A nanobody against a helical face of a DUF982 protein

The surface covered by this nanobody was mostly helical, a patch of hydrophobic side chains bordered by charged residues and loops. It belonged to a DUF982 domain-containing protein from the Rhizobium/Agrobacterium group. All structures and binding outcomes here were computed predictions, and none was measured.

The target sequence was: MQRLGVMDWHRSEDFAPLMLVMSGKEEHRLVTSLREIAEALIVAWPTDDGEEYMAAVKICLDAIYGNIPAKAARAALIRAAEEAGIPVITVVH

The starting binder was: EVQLLESGGGEVQPGGSLRLSCAASGSTSSPILMSWYRQAPGKQREWVSTIFIKGLTLYAESVKGRFTISRDNAKNTLYLQMSSLRAEDTAVYYCARIYFSRDPSISPDEYWGQGTLVTVKP

Predicted starting complex, target first:
Amino acid sequence: MQRLGVMDWHRSEDFAPLMLVMSGKEEHRLVTSLREIAEALIVAWPTDDGEEYMAAVKICLDAIYGNIPAKAARAALIRAAEEAGIPVITVVH
Amino acid sequence: EVQLLESGGGEVQPGGSLRLSCAASGSTSSPILMSWYRQAPGKQREWVSTIFIKGLTLYAESVKGRFTISRDNAKNTLYLQMSSLRAEDTAVYYCARIYFSRDPSISPDEYWGQGTLVTVKP
Repeated sequence: MQRLGVMDWHRSEDFAPLMLVMSGKEEHRLVTSLREIAEALIVAWPTDDGEEYMAAVKICLDAIYGNIPAKAARAALIRAAEEAGIPVITVVH
Repeated sequence: EVQLLESGGGEVQPGGSLRLSCAASGSTSSPILMSWYRQAPGKQREWVSTIFIKGLTLYAESVKGRFTISRDNAKNTLYLQMSSLRAEDTAVYYCARIYFSRDPSISPDEYWGQGTLVTVKP
């Protein structure tokens, strides 16, 4: 049985970290990798609708399967966060 | 150690319906997503549909409106209800599951079934 393209999961692309300020419990999520993008969108997201959210989930799925670069998922996450009213803080080094 | 077994394939006339099942054994944890893929002879495997742990569903454009993905968590089983079948839907259908490990630095675990053949007669 052949694994999906998830072996690229830990070949993290070097992209600028960002912080999502999730509502309700002062939850802040630091996002530095495809894994953390996926956790935010698939597990932790406060809604399950919205055009940008649905696009971001599909882009994330494509990135998990190795069809597109992980940094495309980062850009899509930012647009989904803007749509949902989730503050995004760019973390610089 | 998760084992996936697809069933429900067979021959059907154009416009017909089939329901595929994928039963999982060997794990009590929940997958973060479950997917159906298909592969026609001589073609690359293509994504069909995904259901996520929260219940969100996605479909390939070629099947949207005709196929419905669903699950029964109590039976640890994934389903694909296929309707309005066309000759182009002929393929071996595979199910897949992805689990997050507890350590985020470790690749997620993915598992695939052996496939079930769906033939839509010309």

Residues were numbered sequentially along each chain, without an antibody scheme. At the start, the binder's CDR1 loop met target Tyr65, CDR2 lay across target Ile42, Val57 and Leu61, and CDR3 reached target Trp9 and Arg35. Each mutant was built from and compared with the best design so far, called the working design.

The first mutant combined p.Ile32Val, p.Phe52Tyr and p.Ser101Asn, which decreased the binder's predicted affinity. Binder Phe52 had rested against target Ile42, Val57 and Leu61. Tyrosine lost the Leu61 contact, as did binder Trp47 and Thr50, while positions 32 and 101 behaved much as before. The added hydroxyl may have suited this hydrophobic patch poorly, although it was not tested alone.

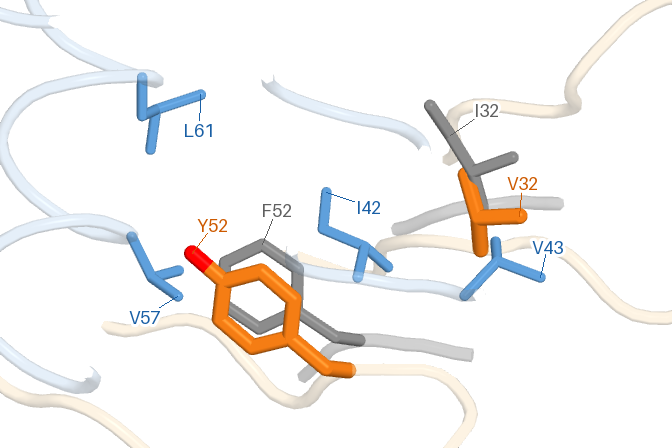
Binder p.Phe52Tyr and p.Ile32Val, with old side chains in gray and new ones in orange, beside target Ile42, Val43, Val57 and Leu61 in blue. Only one of the repeated predictions is pictured each time, with dashes for its possible hydrogen bonds; the text counts only contacts that most of the models share.

According to the prediction, p.Ile32Val with p.Lys54Thr made the binder worse at holding the target. In CDR2, Lys54 had lain along target Ile42 and Val43 and hydrogen-bonded to the backbone of target Trp45. Threonine, probably too short for that reach, only grazed Ile42. Binder position 32 remained marginal.

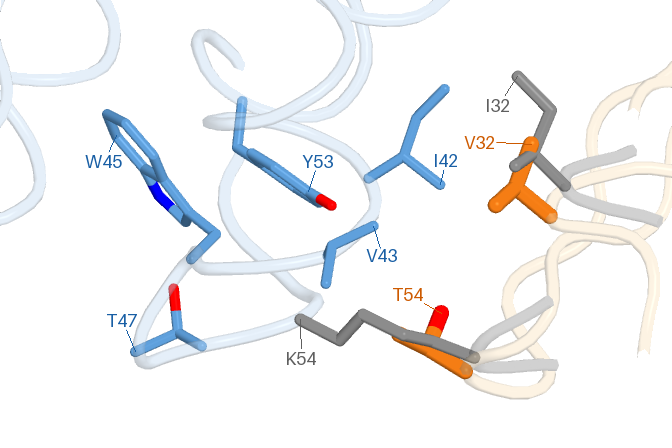
Binder p.Lys54Thr and p.Ile32Val near target Ile42, Val43 and Trp45.

The mutant carrying p.Ile32Ala and p.Ser107Asp may well have bound less tightly than the working design, as modelled. In CDR3, Asp107 turned a faint contact with target His10 into a hydrogen bond, while binder Ala32 stayed peripheral. However, binder Ser35 lost its hydrogen bond to target Tyr65, and binder Ile98 left that ring, which perhaps outweighed the gains.

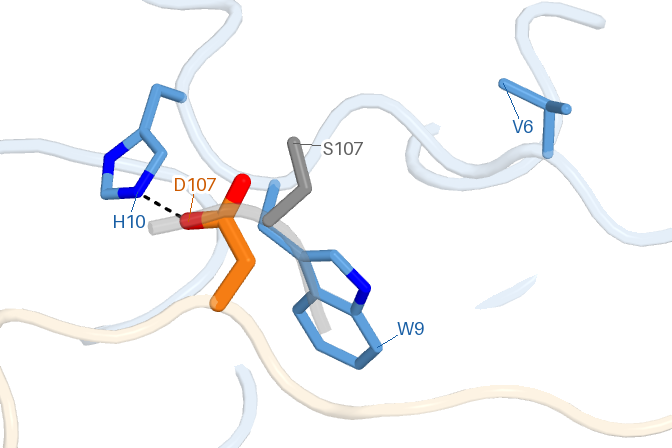
Binder p.Ser107Asp with target Val6, Trp9 and His10.

In the presence of p.Lys54Arg and p.Thr57Ile, both in CDR2, predicted binding appeared enhanced. Arginine, long and able to donate hydrogen bonds like lysine, kept the bond to the target's Trp45 backbone and the contact with Val43, though not with Ile42. Binder position 57 only brushed target Met54 before and after. The contacts did not explain the gain, but both mutations entered the working design.

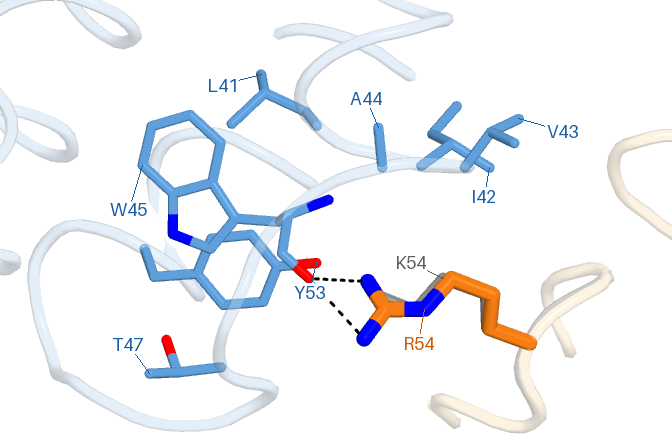
Binder p.Lys54Arg beside target Ile42, Val43, Trp45 and Thr47.

Binding-wise, the mutant with p.Ser105Phe and p.Ile106Val was predicted to be about unchanged. In CDR3, position 105 went from skimming target His10 to bonding with it through the backbone, while the smaller Val106 gave up contact with target Trp9. The two effects may have cancelled, and neither mutation was kept.

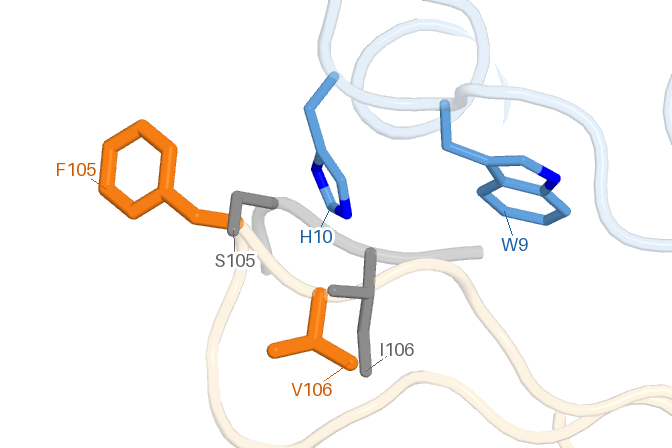
Binder p.Ile106Val and p.Ser105Phe near target Trp9 and His10.

Within CDR3, p.Ile98Val, p.Ser107Ala and p.Pro108Phe together greatly increased the computed affinity. Binder Pro108 had contacted target Arg3 and Trp9, whereas phenylalanine settled among target Leu34, Arg35, Ala38 and Ile64. Binder position 107 moved from target Val6 to Arg35, and position 98 stayed against target Ile64 and Tyr65. This stretch of the loop had therefore traded the target's N-terminal segment for its helices. An aromatic ring covering hydrophobic surface was a plausible reason for the gain, but no mutant isolated it. All three mutations were carried forward.

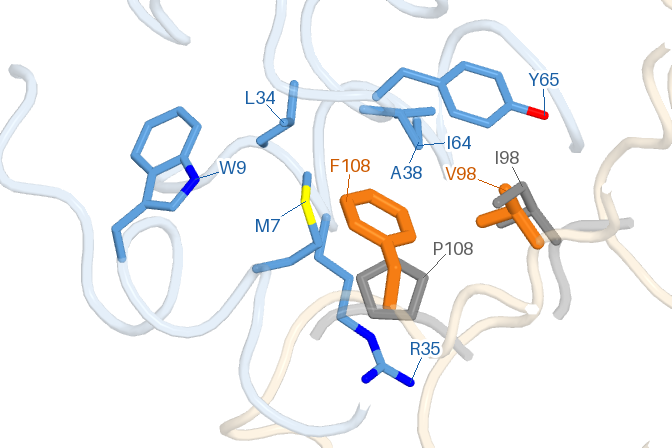
Binder p.Pro108Phe and p.Ile98Val among target Trp9, Leu34, Arg35, Ala38, Ile64 and Tyr65.

The combination of p.Phe100Val, p.Ser101Thr and p.Glu110Asp was predicted to make the binder far worse at holding the target. In CDR3, Phe100 had spanned target Arg35, Ala38, Glu39 and Val43, but valine reached only Arg35. Binder Asp110 lost the contact that glutamate had made with target Tyr65, while Thr101 preserved the backbone bond to target Arg35. The two shortened side chains were the likelier causes.

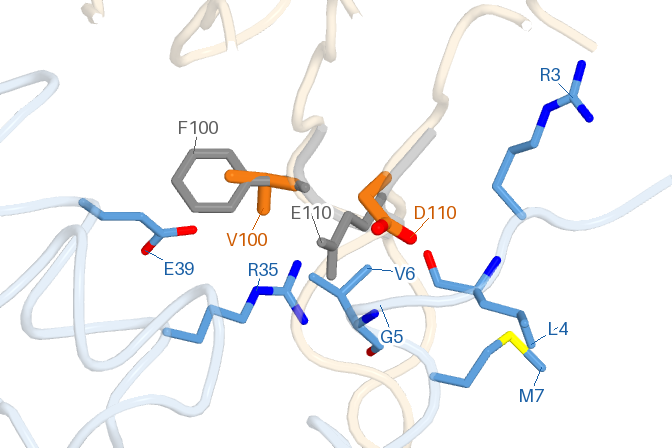
Binder p.Phe100Val and p.Glu110Asp with target Arg3, Leu4, Arg35 and Glu39.

Taken as a pair, p.Ser35Val and p.Ala107Ile may well have loosened the modelled binding. Ser35, in CDR1, had hydrogen-bonded to target Tyr65. Valine has no hydroxyl and made no steady contact, and binder Leu33 and Tyr37 also lost the tyrosine. Binder Ile107 extended from target Arg35 to Leu34 and Ile64, and CDR3 found new contacts with Tyr65, but these apparently did not compensate.

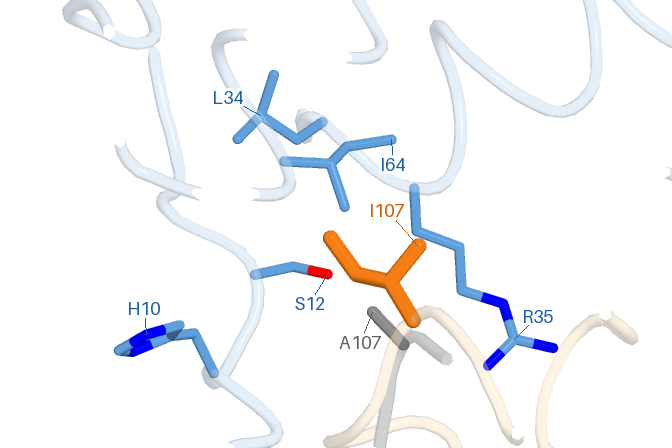
Binder p.Ala107Ile beside target Leu34, Arg35 and Ile64.

With p.Thr50Val, p.Leu56Gly and p.Ala96Arg present, predicted binding appeared greatly diminished. In CDR2, Thr50 had touched target Leu61 and Leu56 had covered target Met54 and Val57, while Ala96 in CDR3 had sat against target Tyr65. The mutant could not be placed reliably, so its contacts were unknown. Removing the leucine side chain or crowding the tyrosine with arginine could each have contributed.

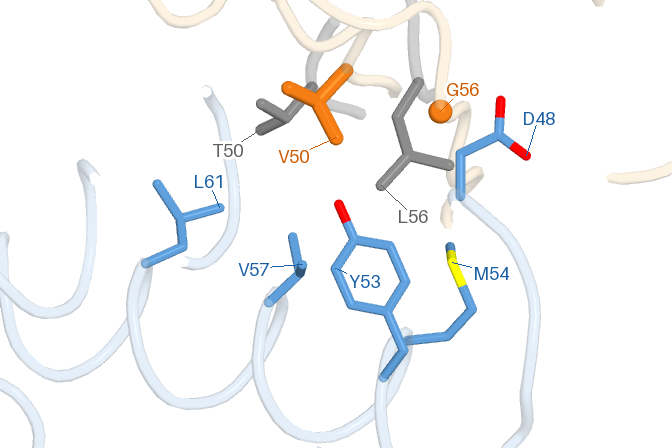
Binder p.Leu56Gly and p.Thr50Val with target Met54, Val57 and Leu61.

For the mutant with p.Val98Asn and p.Tyr111Ser, both in CDR3, computed binding was severely impaired. Asn98 exchanged valine's nonpolar contacts with target Ile64 and Tyr65 for a hydrogen bond to Tyr65, and Ser111 let go of target Met1. The binder shifted, and its Leu33 and Ser35 lost the tyrosine. The new polar bond seemed a poor substitute for the earlier fit.

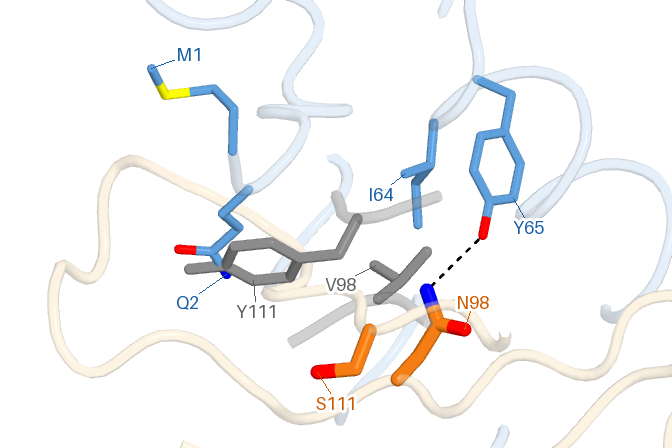
Binder p.Val98Asn and p.Tyr111Ser near target Met1, Gln2, Ile64 and Tyr65.

Introducing p.Leu33Arg, p.Arg54Tyr and p.Pro104Gln sharply decreased the binder's expected affinity. Leu33 in CDR1 had leaned on target Leu61 and Tyr65, binder Arg54 had bonded to the target's Trp45 backbone, and Pro104 in CDR3 had hardly met target Arg35. No dependable arrangement emerged. A charge on hydrophobic surface and loss of the backbone bond were both possible explanations.

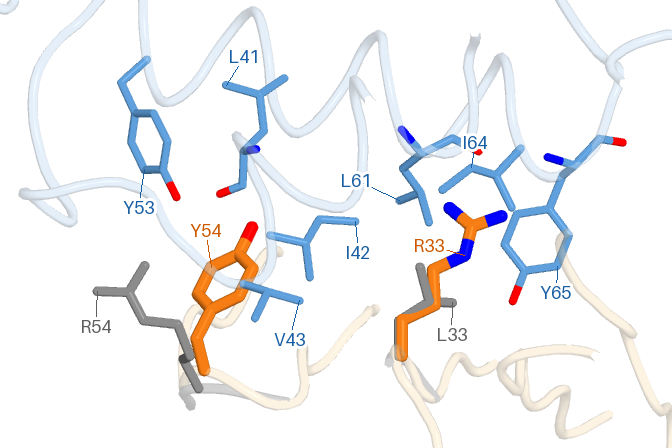
Binder p.Arg54Tyr and p.Leu33Arg, laid onto the working design's pose, near target Ile42, Val43, Leu61 and Tyr65.

According to the prediction, p.Leu33Arg with p.Ser101Thr left the binder much worse at holding the target. Again there was no trustworthy complex to inspect. Binder Ser101 had bonded to target Arg35 through its backbone, and threonine had preserved that bond in an earlier mutant. Suspicion therefore fell mainly on binder Arg33, which put a charge where leucine had met target Leu61 and Tyr65.

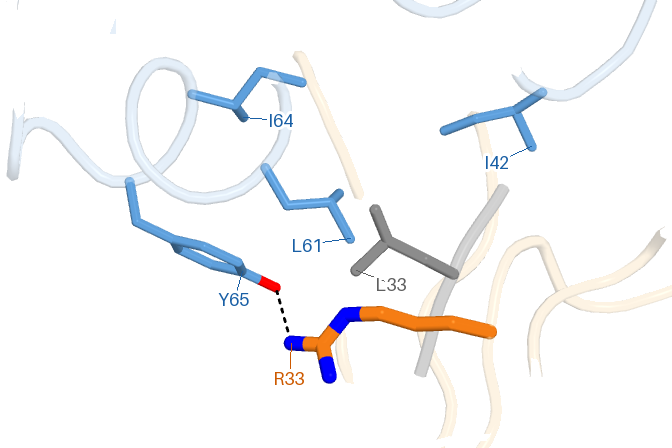
Binder p.Leu33Arg with target Ile42, Leu61, Ile64 and Tyr65.

The mutant bearing p.Ile106Arg and p.Glu110Val may well have bound as tightly as the working design, by prediction. In CDR3, position 106 bonded to target Arg35 through its backbone with either side chain, and valine took over glutamate's contact with target Tyr65. The negative charge at binder position 110 thus seemed dispensable. Neither mutation was adopted.

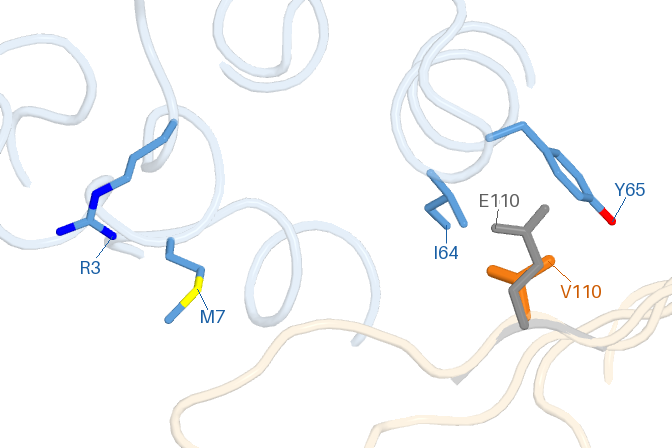
Binder p.Glu110Val near target Arg3, Met7, Ile64 and Tyr65.

In the presence of p.Ile53Tyr and p.Pro104Arg, modelled binding appeared diminished. Position 53 in CDR2 stayed at the fringe, near target Ile42. Where proline had only grazed target Arg35, binder Arg104 pressed against it and formed a salt bridge with target Glu36. Repulsion between the arginines, or loss of proline's rigidity, may have cost more than the bridge returned.

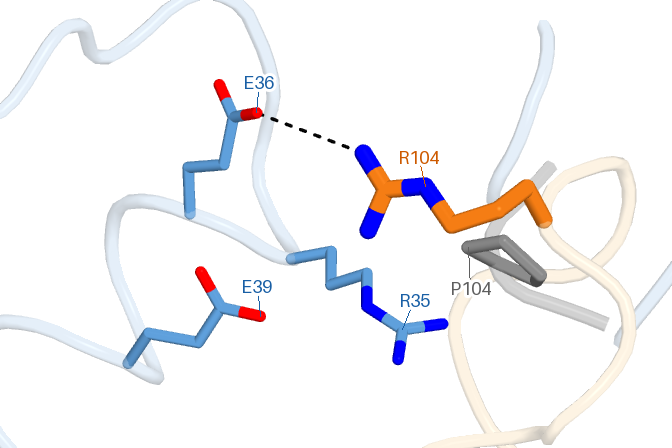
Binder p.Pro104Arg beside target Arg35, Glu36 and Glu39.

In binding terms, the mutant with p.Ser35Trp and p.Phe108Leu was predicted to be badly impaired. Binder Trp35 still touched target Tyr65, but without serine's hydrogen bond. Binder Leu108 kept target Ile64 and lost Leu34, Arg35 and Ala38, and the whole binder shifted. Extra bulk at one site and reduced coverage at the other could both have mattered.

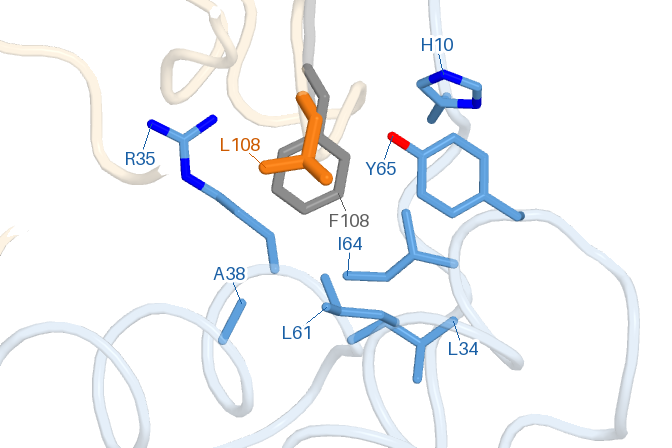
Binder p.Phe108Leu among target Leu34, Arg35, Ala38 and Ile64.

Within the binder, p.Leu56Ile and p.Pro104Gly greatly decreased predicted affinity. Position 56 left target Met54 and Val57 for Asp48, and position 104 lost its faint contact with target Arg35. The binder moved, taking its Leu33 and Ser35 away from target Tyr65. Isoleucine's branching near the backbone or glycine's flexibility might have caused this, but the two could not be separated.

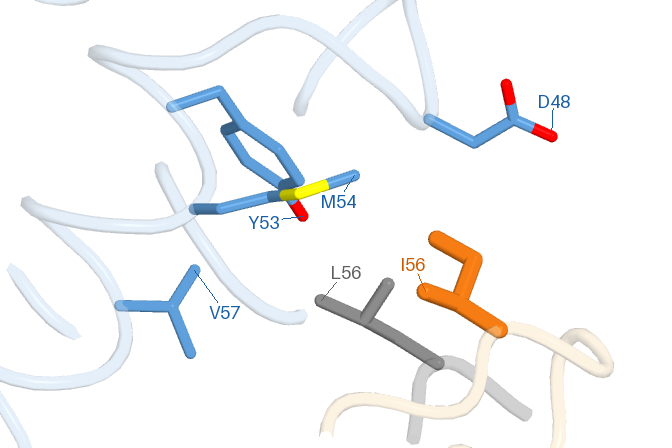
Binder p.Leu56Ile with target Asp48, Tyr53, Met54 and Val57.

The best design overall carried p.Lys54Arg, p.Thr57Ile, p.Ile98Val, p.Ser107Ala and p.Pro108Phe. It was predicted to bind far better than the starting nanobody, with a confidently modelled interface.

Its sequence was: EVQLLESGGGEVQPGGSLRLSCAASGSTSSPILMSWYRQAPGKQREWVSTIFIRGLILYAESVKGRFTISRDNAKNTLYLQMSSLRAEDTAVYYCARVYFSRDPSIAFDEYWGQGTLVTVKP

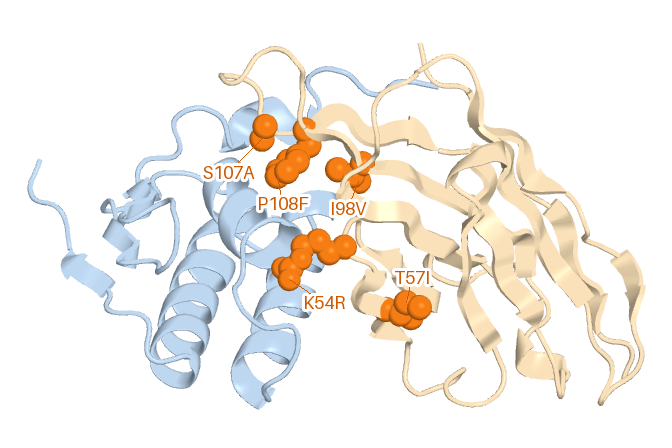
The whole final complex, with the target in pale blue, the binder in pale orange and side chains that differ from the start as orange spheres.

What, then, did this target want from a binder? The predictions favored hydrophobic coverage of its helices, although mutations always came in groups and individual preferences remained inferences. Binder Phe100 and Phe108 supplied aromatic rings around target Arg35 and Ala38, while binder Phe52 and Leu56 together covered target Ile42, Met54, Val57 and Leu61. Around target Tyr65, the favored binder had nonpolar Leu33 and Val98, a compact Ala96 and a small hydrogen-bonding Ser35. At binder position 54, a long donor such as arginine reached the target's Trp45 backbone.

Binder positions 106 and 110 seemed more tolerant, provided the backbone bond to target Arg35 and the contact with Tyr65 survived. The predictions disfavored designs that shrank the binder's rings at 100 or 108, added charge or polarity at 33, 52 or 98, or replaced Ser35, Leu56 or Pro104. Above all, they favored preserving the fit around target Tyr65 over gaining a new hydrogen bond at its expense.